The target was the regulatory protein RecX from Zetaproteobacteria, or possibly one domain of it. The site was a largely helical surface with adjoining loops, where a hydrophobic patch lay beside a cluster of charged side chains.

The target sequence was: MRLQALNKEQLAAYSYAVRLLSQREFNTREMRERLAARDYDEAIVDVVIRQLKSDNYLSEQRYAEAFLRSRMKRGEAPWLAAQKARQKGAESSALQAALAELSEDYDDEQACRELLDQRDPGGIRFEEERVWQRQARFLRNKGHNSATILRVLKQR

The starting design, a helical minibinder of 81 residues, was: DLLELKIALFAVHAAIYVRQARANGGSEDDIKKIKSLAKEKSSKLKSAAASISSDDDDDELNEAFFKLDKEFRKEAKEVMK

A model of the two together, with the target as the first chain:
């Protein structure tokens, strides 16, 4: 909590970062990119990021948890959500911890059933191969494995 | 200015706590309490700033902020229990 240790330019960068963090969680790479896009020197960015982490305004753990929760709420399988989080710059150990916690009670079949119920209320059986394949592709695009998809689709 | 930044920090921390509370199924009452706490600490900091001489006073403002920030973090964690 030592804002008085920051010079004028560091405080400007810190203030800009604070406004971003008021809107959502960020990972370190993304915050660095945003500060660099505002033309702050790398030395300034390093100090500001260190201070934001020390003050707990920037957290790799909170970013990973928020990203995974958001994607899983939309029906994505946890492993696909985690792969996307890594591509966005989520820190590996924070992501692994968040994935382990959020996957603890995860039921892949139930997640697939819920997605299908949203798309096909009433559970109408698929007589056309084209419709059946479309639903299978949708579930596969959400990251669900083929064995689970097949099982869920046969049960409808 | 430093006062405005410190007030913004209460707002940022409140936003972080609100996002966490919503993610964990927290009540709208809990969210209202967190926002009210941030507003209270901001008001107390403004009052402290008004009674500080402008010349000497980044140190005094920083100490006032530090105390209020510790209180906010403690009180907000209690709301989210």
């Amino acid at each position: 909590m030592r804002l008085q240790a920051l010079n004028k330019e560091q405080l400007a960068a810190y203030s800009y970062a604070v406004r971003l963090l008021s809107q959502r969680e960020f990972n370190t790479r993304e915050m660095r990119e945003r500060l660099a896009a505002r033309d702050y020197d790398e030395a300034i960015v390093d100090v500001v990021i260190r201070q934001l982490k020390s003050d707990n305004y920037l957290s790799e753990q909170r970013y990973a948890e928020a990203f995974l929760r958001s994607r899983m709420k939309r029906g994505e399988a946890p492993w696909l959500a985690a792969q996307k989080a890594r591509q966005k710059g989520a820190e590996s150990s924070a992501l692994q911890a968040a994935l382990a916690e959020l996957s603890e009670d995860y039921d892949d079949e139930q997640a697939c059933r819920e997605l299908l119920d949203q798309r096909d209320p009433g559970g109408i059986r698929f007589e056309e191969e084209r419709v059946w394949q479309r639903q299978a592709r949708f579930l596969r695009n959400k990251g669900h494995n083929s064995a689970t998809i097949l099982r869920v689709l046969k049960q409808r | 200015d430093l006062l405005e930044l410190k007030i913004a920090l209460f707002a940022v921390h409140a936003a972080i706590y609100v996002r966490q509370a919503r993610a964990n199924g927290g009540s709208e009452d809990d969210i209202k309490k967190i926002k009210s706490l941030a507003k209270e600490k901001s008001s107390k900091l403004k009052s402290a700033a008004a009674s500080i001489s402008s010349d000497d006073d980044d140190d005094e403002l920083n100490e006032a902020f530090f105390k209020l920030d510790k209180e906010f973090r403690k009180e907000a964690k209690e709301v989210m229990k």

Every structure here was generated by a model, and every effect on binding was predicted by evaluating those interfaces rather than measured.

At the outset, binder helix 1 made most of the contacts. Its L2, L5, L9 and V12 lay along target L11, Y14, S15, V18, L21 and S22, while its L9, H13 and I16 met target Y57. Further on, binder R19 formed a salt bridge with target E25, binder I16 and Q20 touched target R62, and binder A23 reached target R69. Helix 3 added hydrogen bonds from N62 to target Q4 and from R73 to the backbone of target D55. Each mutant was built on the best design so far, the incumbent, and compared with it.

The first mutant carried H13K, and the model suggested that it left affinity for the target higher than before. Lysine rested against target Y57 from helix 1, as histidine had. Its flexible methylene chain may fit the aromatic ring more comfortably, although the contacts did not clearly explain the gain. Binder D58 picked up target Q4, while binder L9, I16 and N62 lost packing against target Y14, Y57 and Q4, respectively. H13K was carried forward.

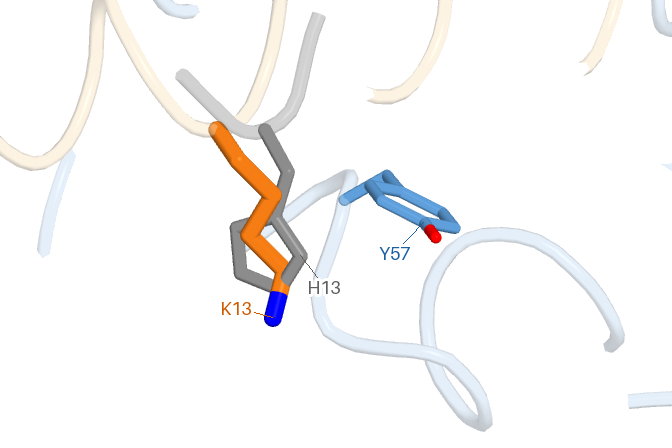
H13K is shown beside target Y57, with the old side chain in gray, the new one in orange and the target residue in blue. Each close-up shows one of several predicted models, with close polar atoms joined by dashes; a bond that most other predictions lack is treated as absent in the text.

For D59G with F66L, the predicted binding outlook was positive. Both substitutions were in helix 3, and both reduced direct contact: glycine gave up the aspartate's glancing touch on target Q4, and leucine only grazed target M1, where phenylalanine had packed. Smaller side chains may have let the target's N-terminus settle better, but neither substitution could be credited alone. Both joined H13K in the incumbent.

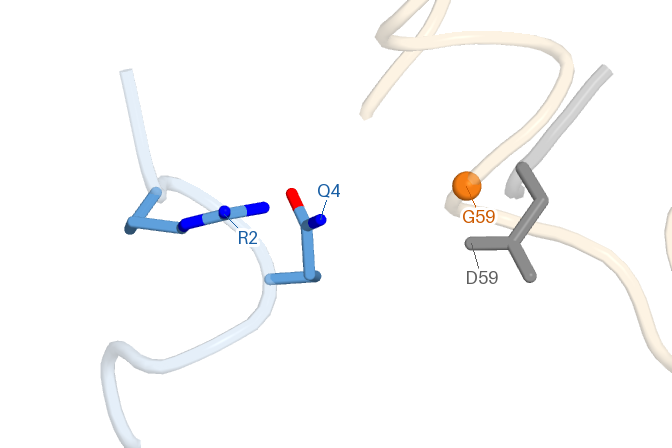
D59G is shown with target R2 and Q4.

The status of Q20R with K46E was diminished predicted affinity versus the incumbent. Binder Q20 had by now only brushed target R62, and arginine found no stable partner. Position 46, in helix 2, had no lasting target contact as either lysine or glutamate. The pair was dropped, with the share of each unresolved.

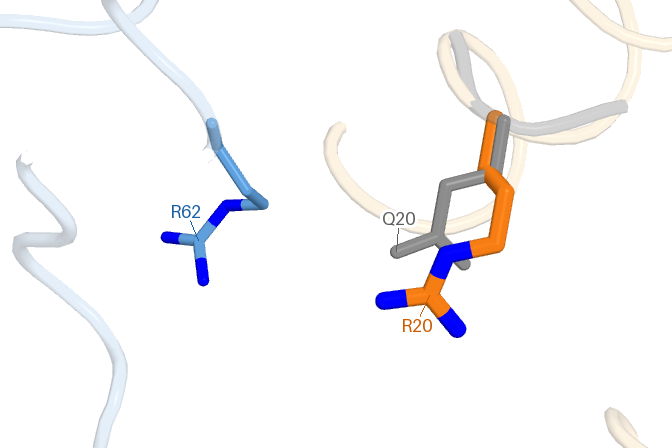
Q20R is shown with target R62.

When Q20R was combined with L66Q, the model suggested lower affinity than before. Binder R20 again made no persistent contact. Glutamine at 66 grazed target M1 much as leucine had, but binder L9 lost its packing on that methionine. A polar amide may have suited this nonpolar neighbourhood less well, though its effect was not isolated.

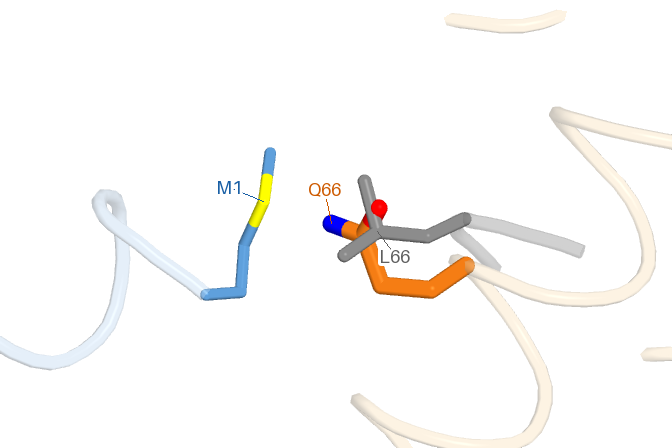
L66Q is shown beside target M1.

The computed outlook for L9I with F65L was negative. Binder L9 had nestled among target M1, Y14, V18 and Y57, whereas the β-branched isoleucine merely skimmed target L3, V18 and Y57. In helix 3, leucine at 65 lost the phenylalanine's hold on target M1, and binder L5 also let go of target V18. Binder I16 and Q20 gained packing on target Y57 and R62, and binder R19 hydrogen-bonded to the backbone of target L21, but these additions apparently could not offset the looser hydrophobic patch.

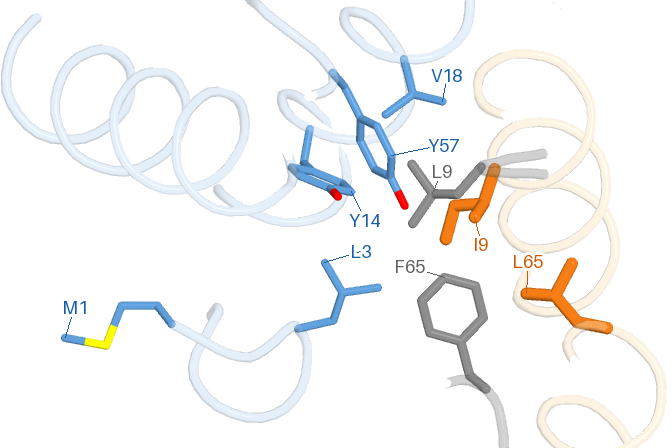
L9I and F65L are shown with target M1, L3, Y14, V18 and Y57.

With D58T and N62L, predicted affinity was greatly diminished relative to the incumbent. Binder T58 hydrogen-bonded to target Q4 through both backbone and side chain, where aspartate had hardly reached it. Binder L62 lay against target M1 and Q4 but could not keep the asparagine's hydrogen bond to the M1 backbone. Leaving that backbone group unpaired may have been costly, yet the contacts alone did not explain so large a fall.

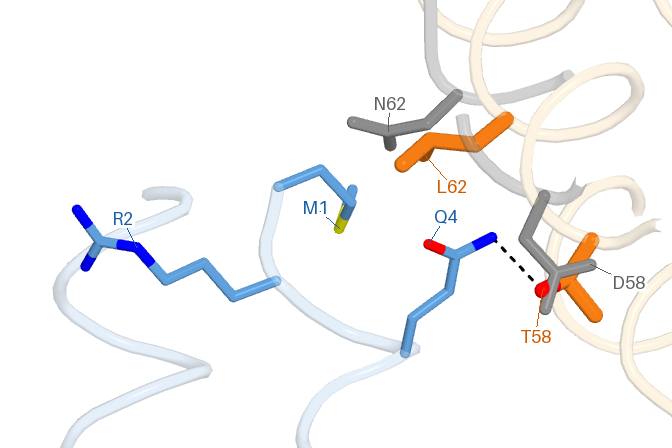
N62L and D58T are shown with target M1, R2 and Q4.

The model suggested that L5R with R19Q left affinity far lower than before, and the mutant could not be placed reliably on the target. In the incumbent, L5 had sat among target L3, Y14, S15 and V18, while R19 had leaned on target R24 and paired with target E25. Putting a charge into the hydrophobic patch while removing the salt bridge plausibly loosened helix 1 at both ends.

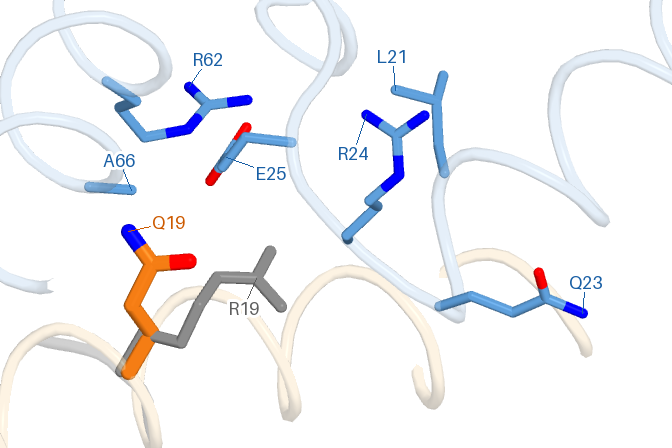
R19Q is laid onto the earlier design's pose, with target L21, Q23, R24, E25, R62 and A66.

For R19Y with D58G, the predicted outlook was strongly negative, and no dependable binding pose emerged. Tyrosine could not supply the positive charge that binder R19 had offered target E25. Binder D58 had made only marginal contact with target Q4, but a glycine beside the existing G59 may have made that part of helix 3 too flexible. Either change could have contributed.

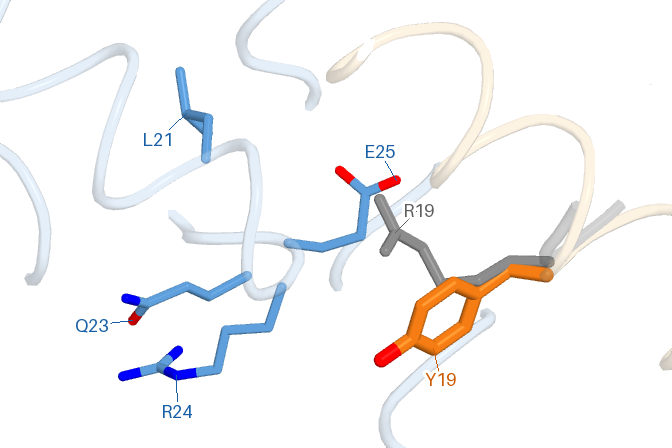
R19Y is laid onto the earlier design's pose, with target L21, Q23, R24 and E25.

The status of Q20R on its own was reduced predicted affinity. The glutamine's light touch on target R62 disappeared, and nothing replaced it. Repulsion between the two arginines was a reasonable inference. This mutant showed that Q20R was unfavorable by itself, so the earlier pairs said little about K46E or L66Q.

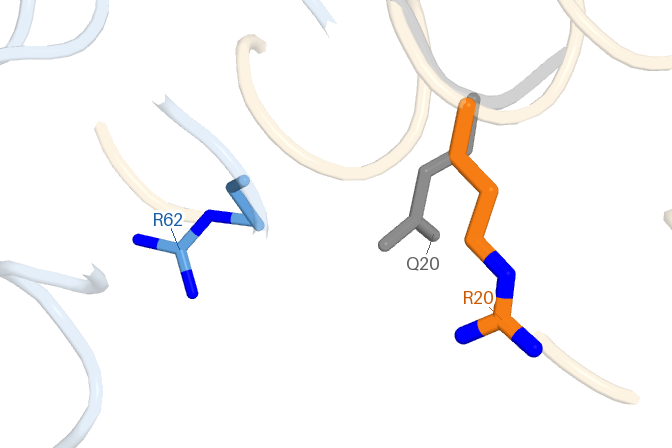
The single substitution Q20R is shown with target R62.

According to the model, V12Y with K13L left affinity lower than before. Binder V12 had fitted among target V18, L21, S22 and Y57; tyrosine instead met V18, R19 and S22 of the target, and the pose shifted. Leucine at 13 kept target Y57 and added target V18. Binder L2, L9 and I16 gained target K8, S15 and L21, respectively, but binder L5 lost target L3, Y14 and V18. The ring was probably too large for the valine's place and displaced the helix, although K13L may also have played a part.

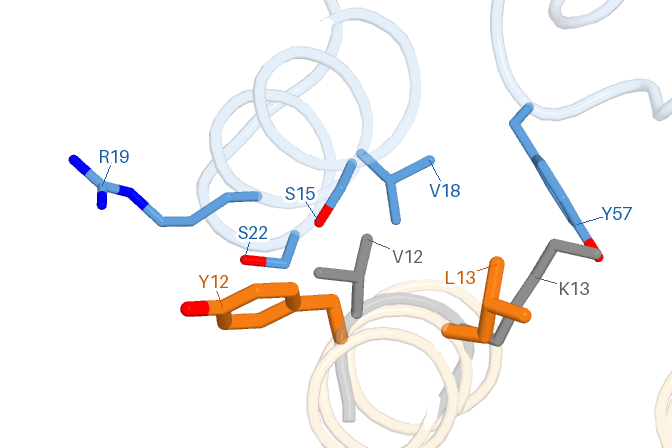
V12Y and K13L are shown with target S15, V18, R19, S22 and Y57, with the old binder laid onto the new pose.

K13I with R19N had a negative binding outlook in the model. Isoleucine preserved the lysine's contact with target Y57, but the short, neutral asparagine lost both the packing on target R24 and the salt bridge to target E25. A hydrogen bond from binder R73 to the backbone of target D55 returned. The missing charge pair was the most visible explanation, though a cost from replacing K13 could not be excluded.

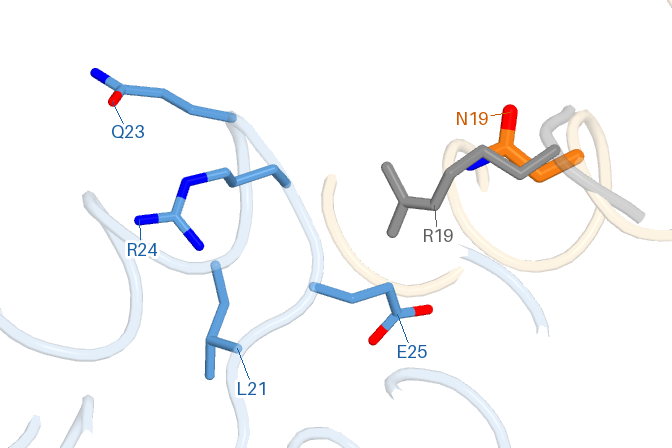
R19N is shown with target L21, Q23, R24 and E25.

With N62T, predicted affinity was retained at about the incumbent's level. Threonine gave up the hydrogen bond to the backbone of target M1 and only brushed target Q4. That bond therefore seemed dispensable, and its loss alone was unlikely to explain the result for D58T with N62L. A small polar residue may have been enough here. The incumbent kept N62.

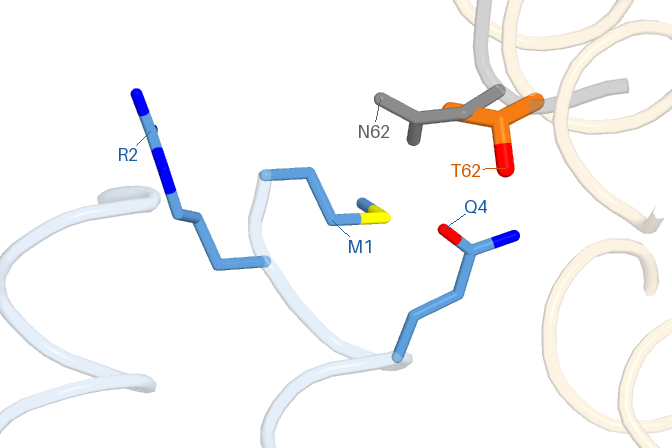
N62T is shown with target M1, R2 and Q4.

The model suggested that L2E lowered affinity for the target. At the beginning of helix 1, leucine had covered target L3, Q4 and L11, whereas glutamate held no consistent contact. A carboxylate presumably preferred solvent to the two target leucines, so even this near-terminal position appeared to benefit from hydrophobic packing.

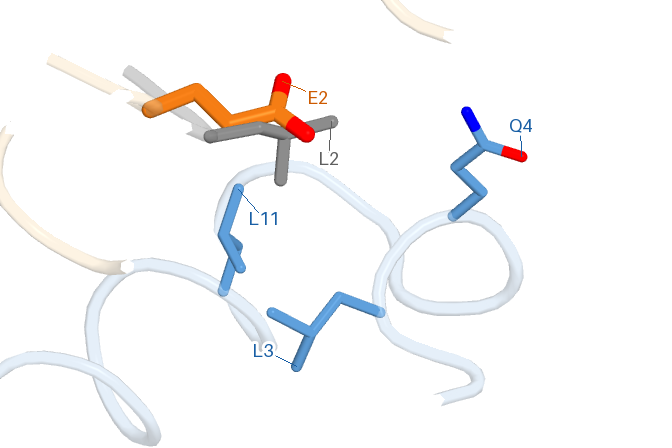
L2E is shown with target L3, Q4 and L11.

The predicted outlook for L9M was strongly negative. Methionine still reached target Y14, V18 and Y57, and exchanged target M1 for L3. So modest a rearrangement did not account for the size of the loss. Taken with the isoleucine mutant, it hinted that this pocket was sensitive to leucine's particular shape as well as its hydrophobicity.

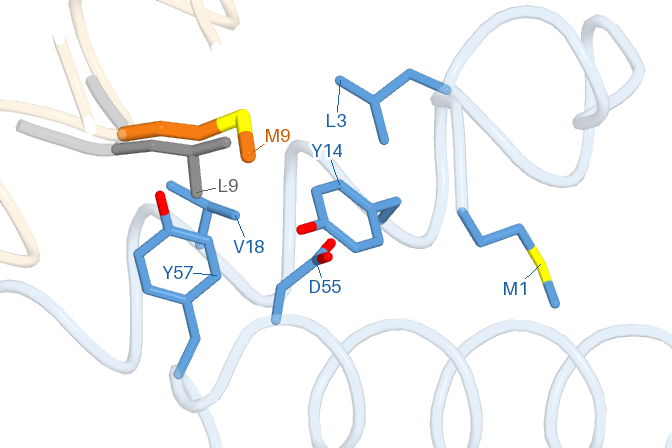
L9M is shown with target M1, L3, Y14, V18, D55 and Y57.

The status of M80A was sharply diminished predicted affinity. Neither methionine nor alanine at this position, near the end of helix 3, made sustained contact with the target, so the interface offered no explanation. The larger side chain may have helped hold the binder's own helices together.

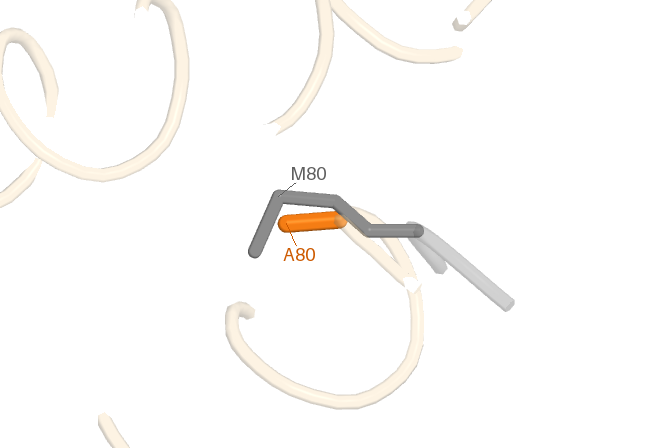
M80A is shown with no target residue close enough to be drawn.

The model put affinity for L9F with I16K far below the incumbent's and found no convincing pose. Phenylalanine may have crowded the space that leucine had filled among target M1, Y14, V18 and Y57. Lysine, meanwhile, brought a positive charge to where binder I16 had rested on target R62. Steric and electrostatic penalties were both plausible and could not be separated.

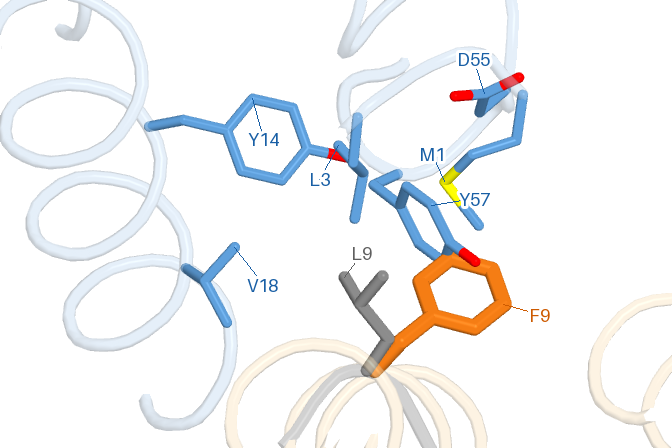
L9F is laid onto the earlier design's pose, with target M1, L3, Y14, V18, D55 and Y57.

For L9Y with A23E, the computed outlook was strongly negative, and the binder's placement was too uncertain to assign contacts. Binder A23 had touched target R69, so glutamate might have offered a favorable charge pair, but no such benefit was evident. A bulky ring with a polar hydroxyl in the L9 pocket seemed the likelier cause, in keeping with the other replacements there, though A23E was not tested alone.

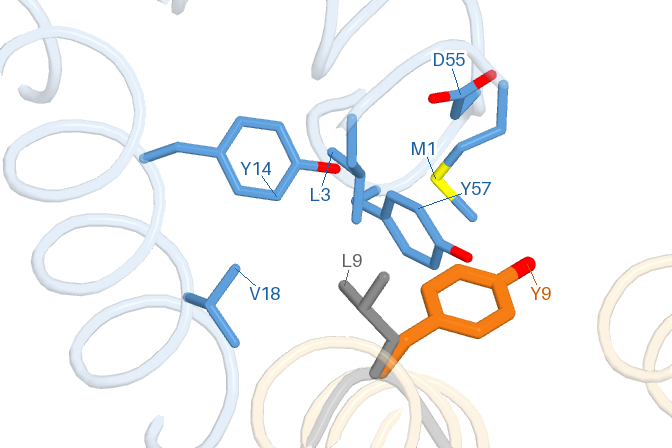
L9Y is laid onto the earlier design's pose, with target M1, L3, Y14, V18, D55 and Y57.

The best design overall carried H13K, D59G and F66L. It was predicted to bind far better than the starting design, and its interface was modelled with confidence.

Its sequence was: DLLELKIALFAVKAAIYVRQARANGGSEDDIKKIKSLAKEKSSKLKSAAASISSDDDDGELNEAFLKLDKEFRKEAKEVMK

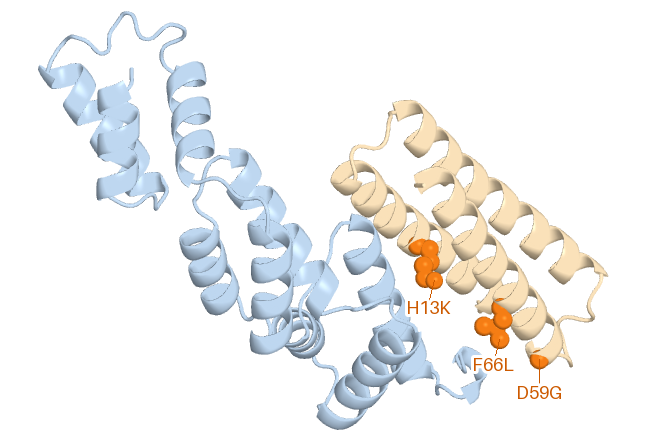
The final complex is shown with the target in pale blue, the binder in pale orange and the substitutions H13K, D59G and F66L as orange spheres.

What the predictions favored against this target was a helix with a closely fitted aliphatic stripe: binder L2 on target L3 and L11, L5 on target L3, Y14 and V18, L9 among target M1, Y14, V18 and Y57, and a compact V12 against target V18, L21 and S22. The evidence was most direct for the leucines at 2 and 9, where single substitutions lowered predicted affinity. Beyond the stripe, lysine was preferred to histidine at 13, beside target Y57. Arginine at 19 paired with target E25, and every mutant lacking it fared worse, although each carried a second change. Uncharged I16 and Q20 suited the approach to target R62, and A23 sat against target R69.

On helix 3, the predictions favored G59 and L66 as a pair, accepted asparagine or threonine at 62, and kept F65 against target M1. They also favored retaining M80, despite its distance from the interface. They argued against charge in the hydrophobic stripe, aromatic bulk at binder positions 9 and 12, positive side chains facing target R62, and even conservative replacements for L9.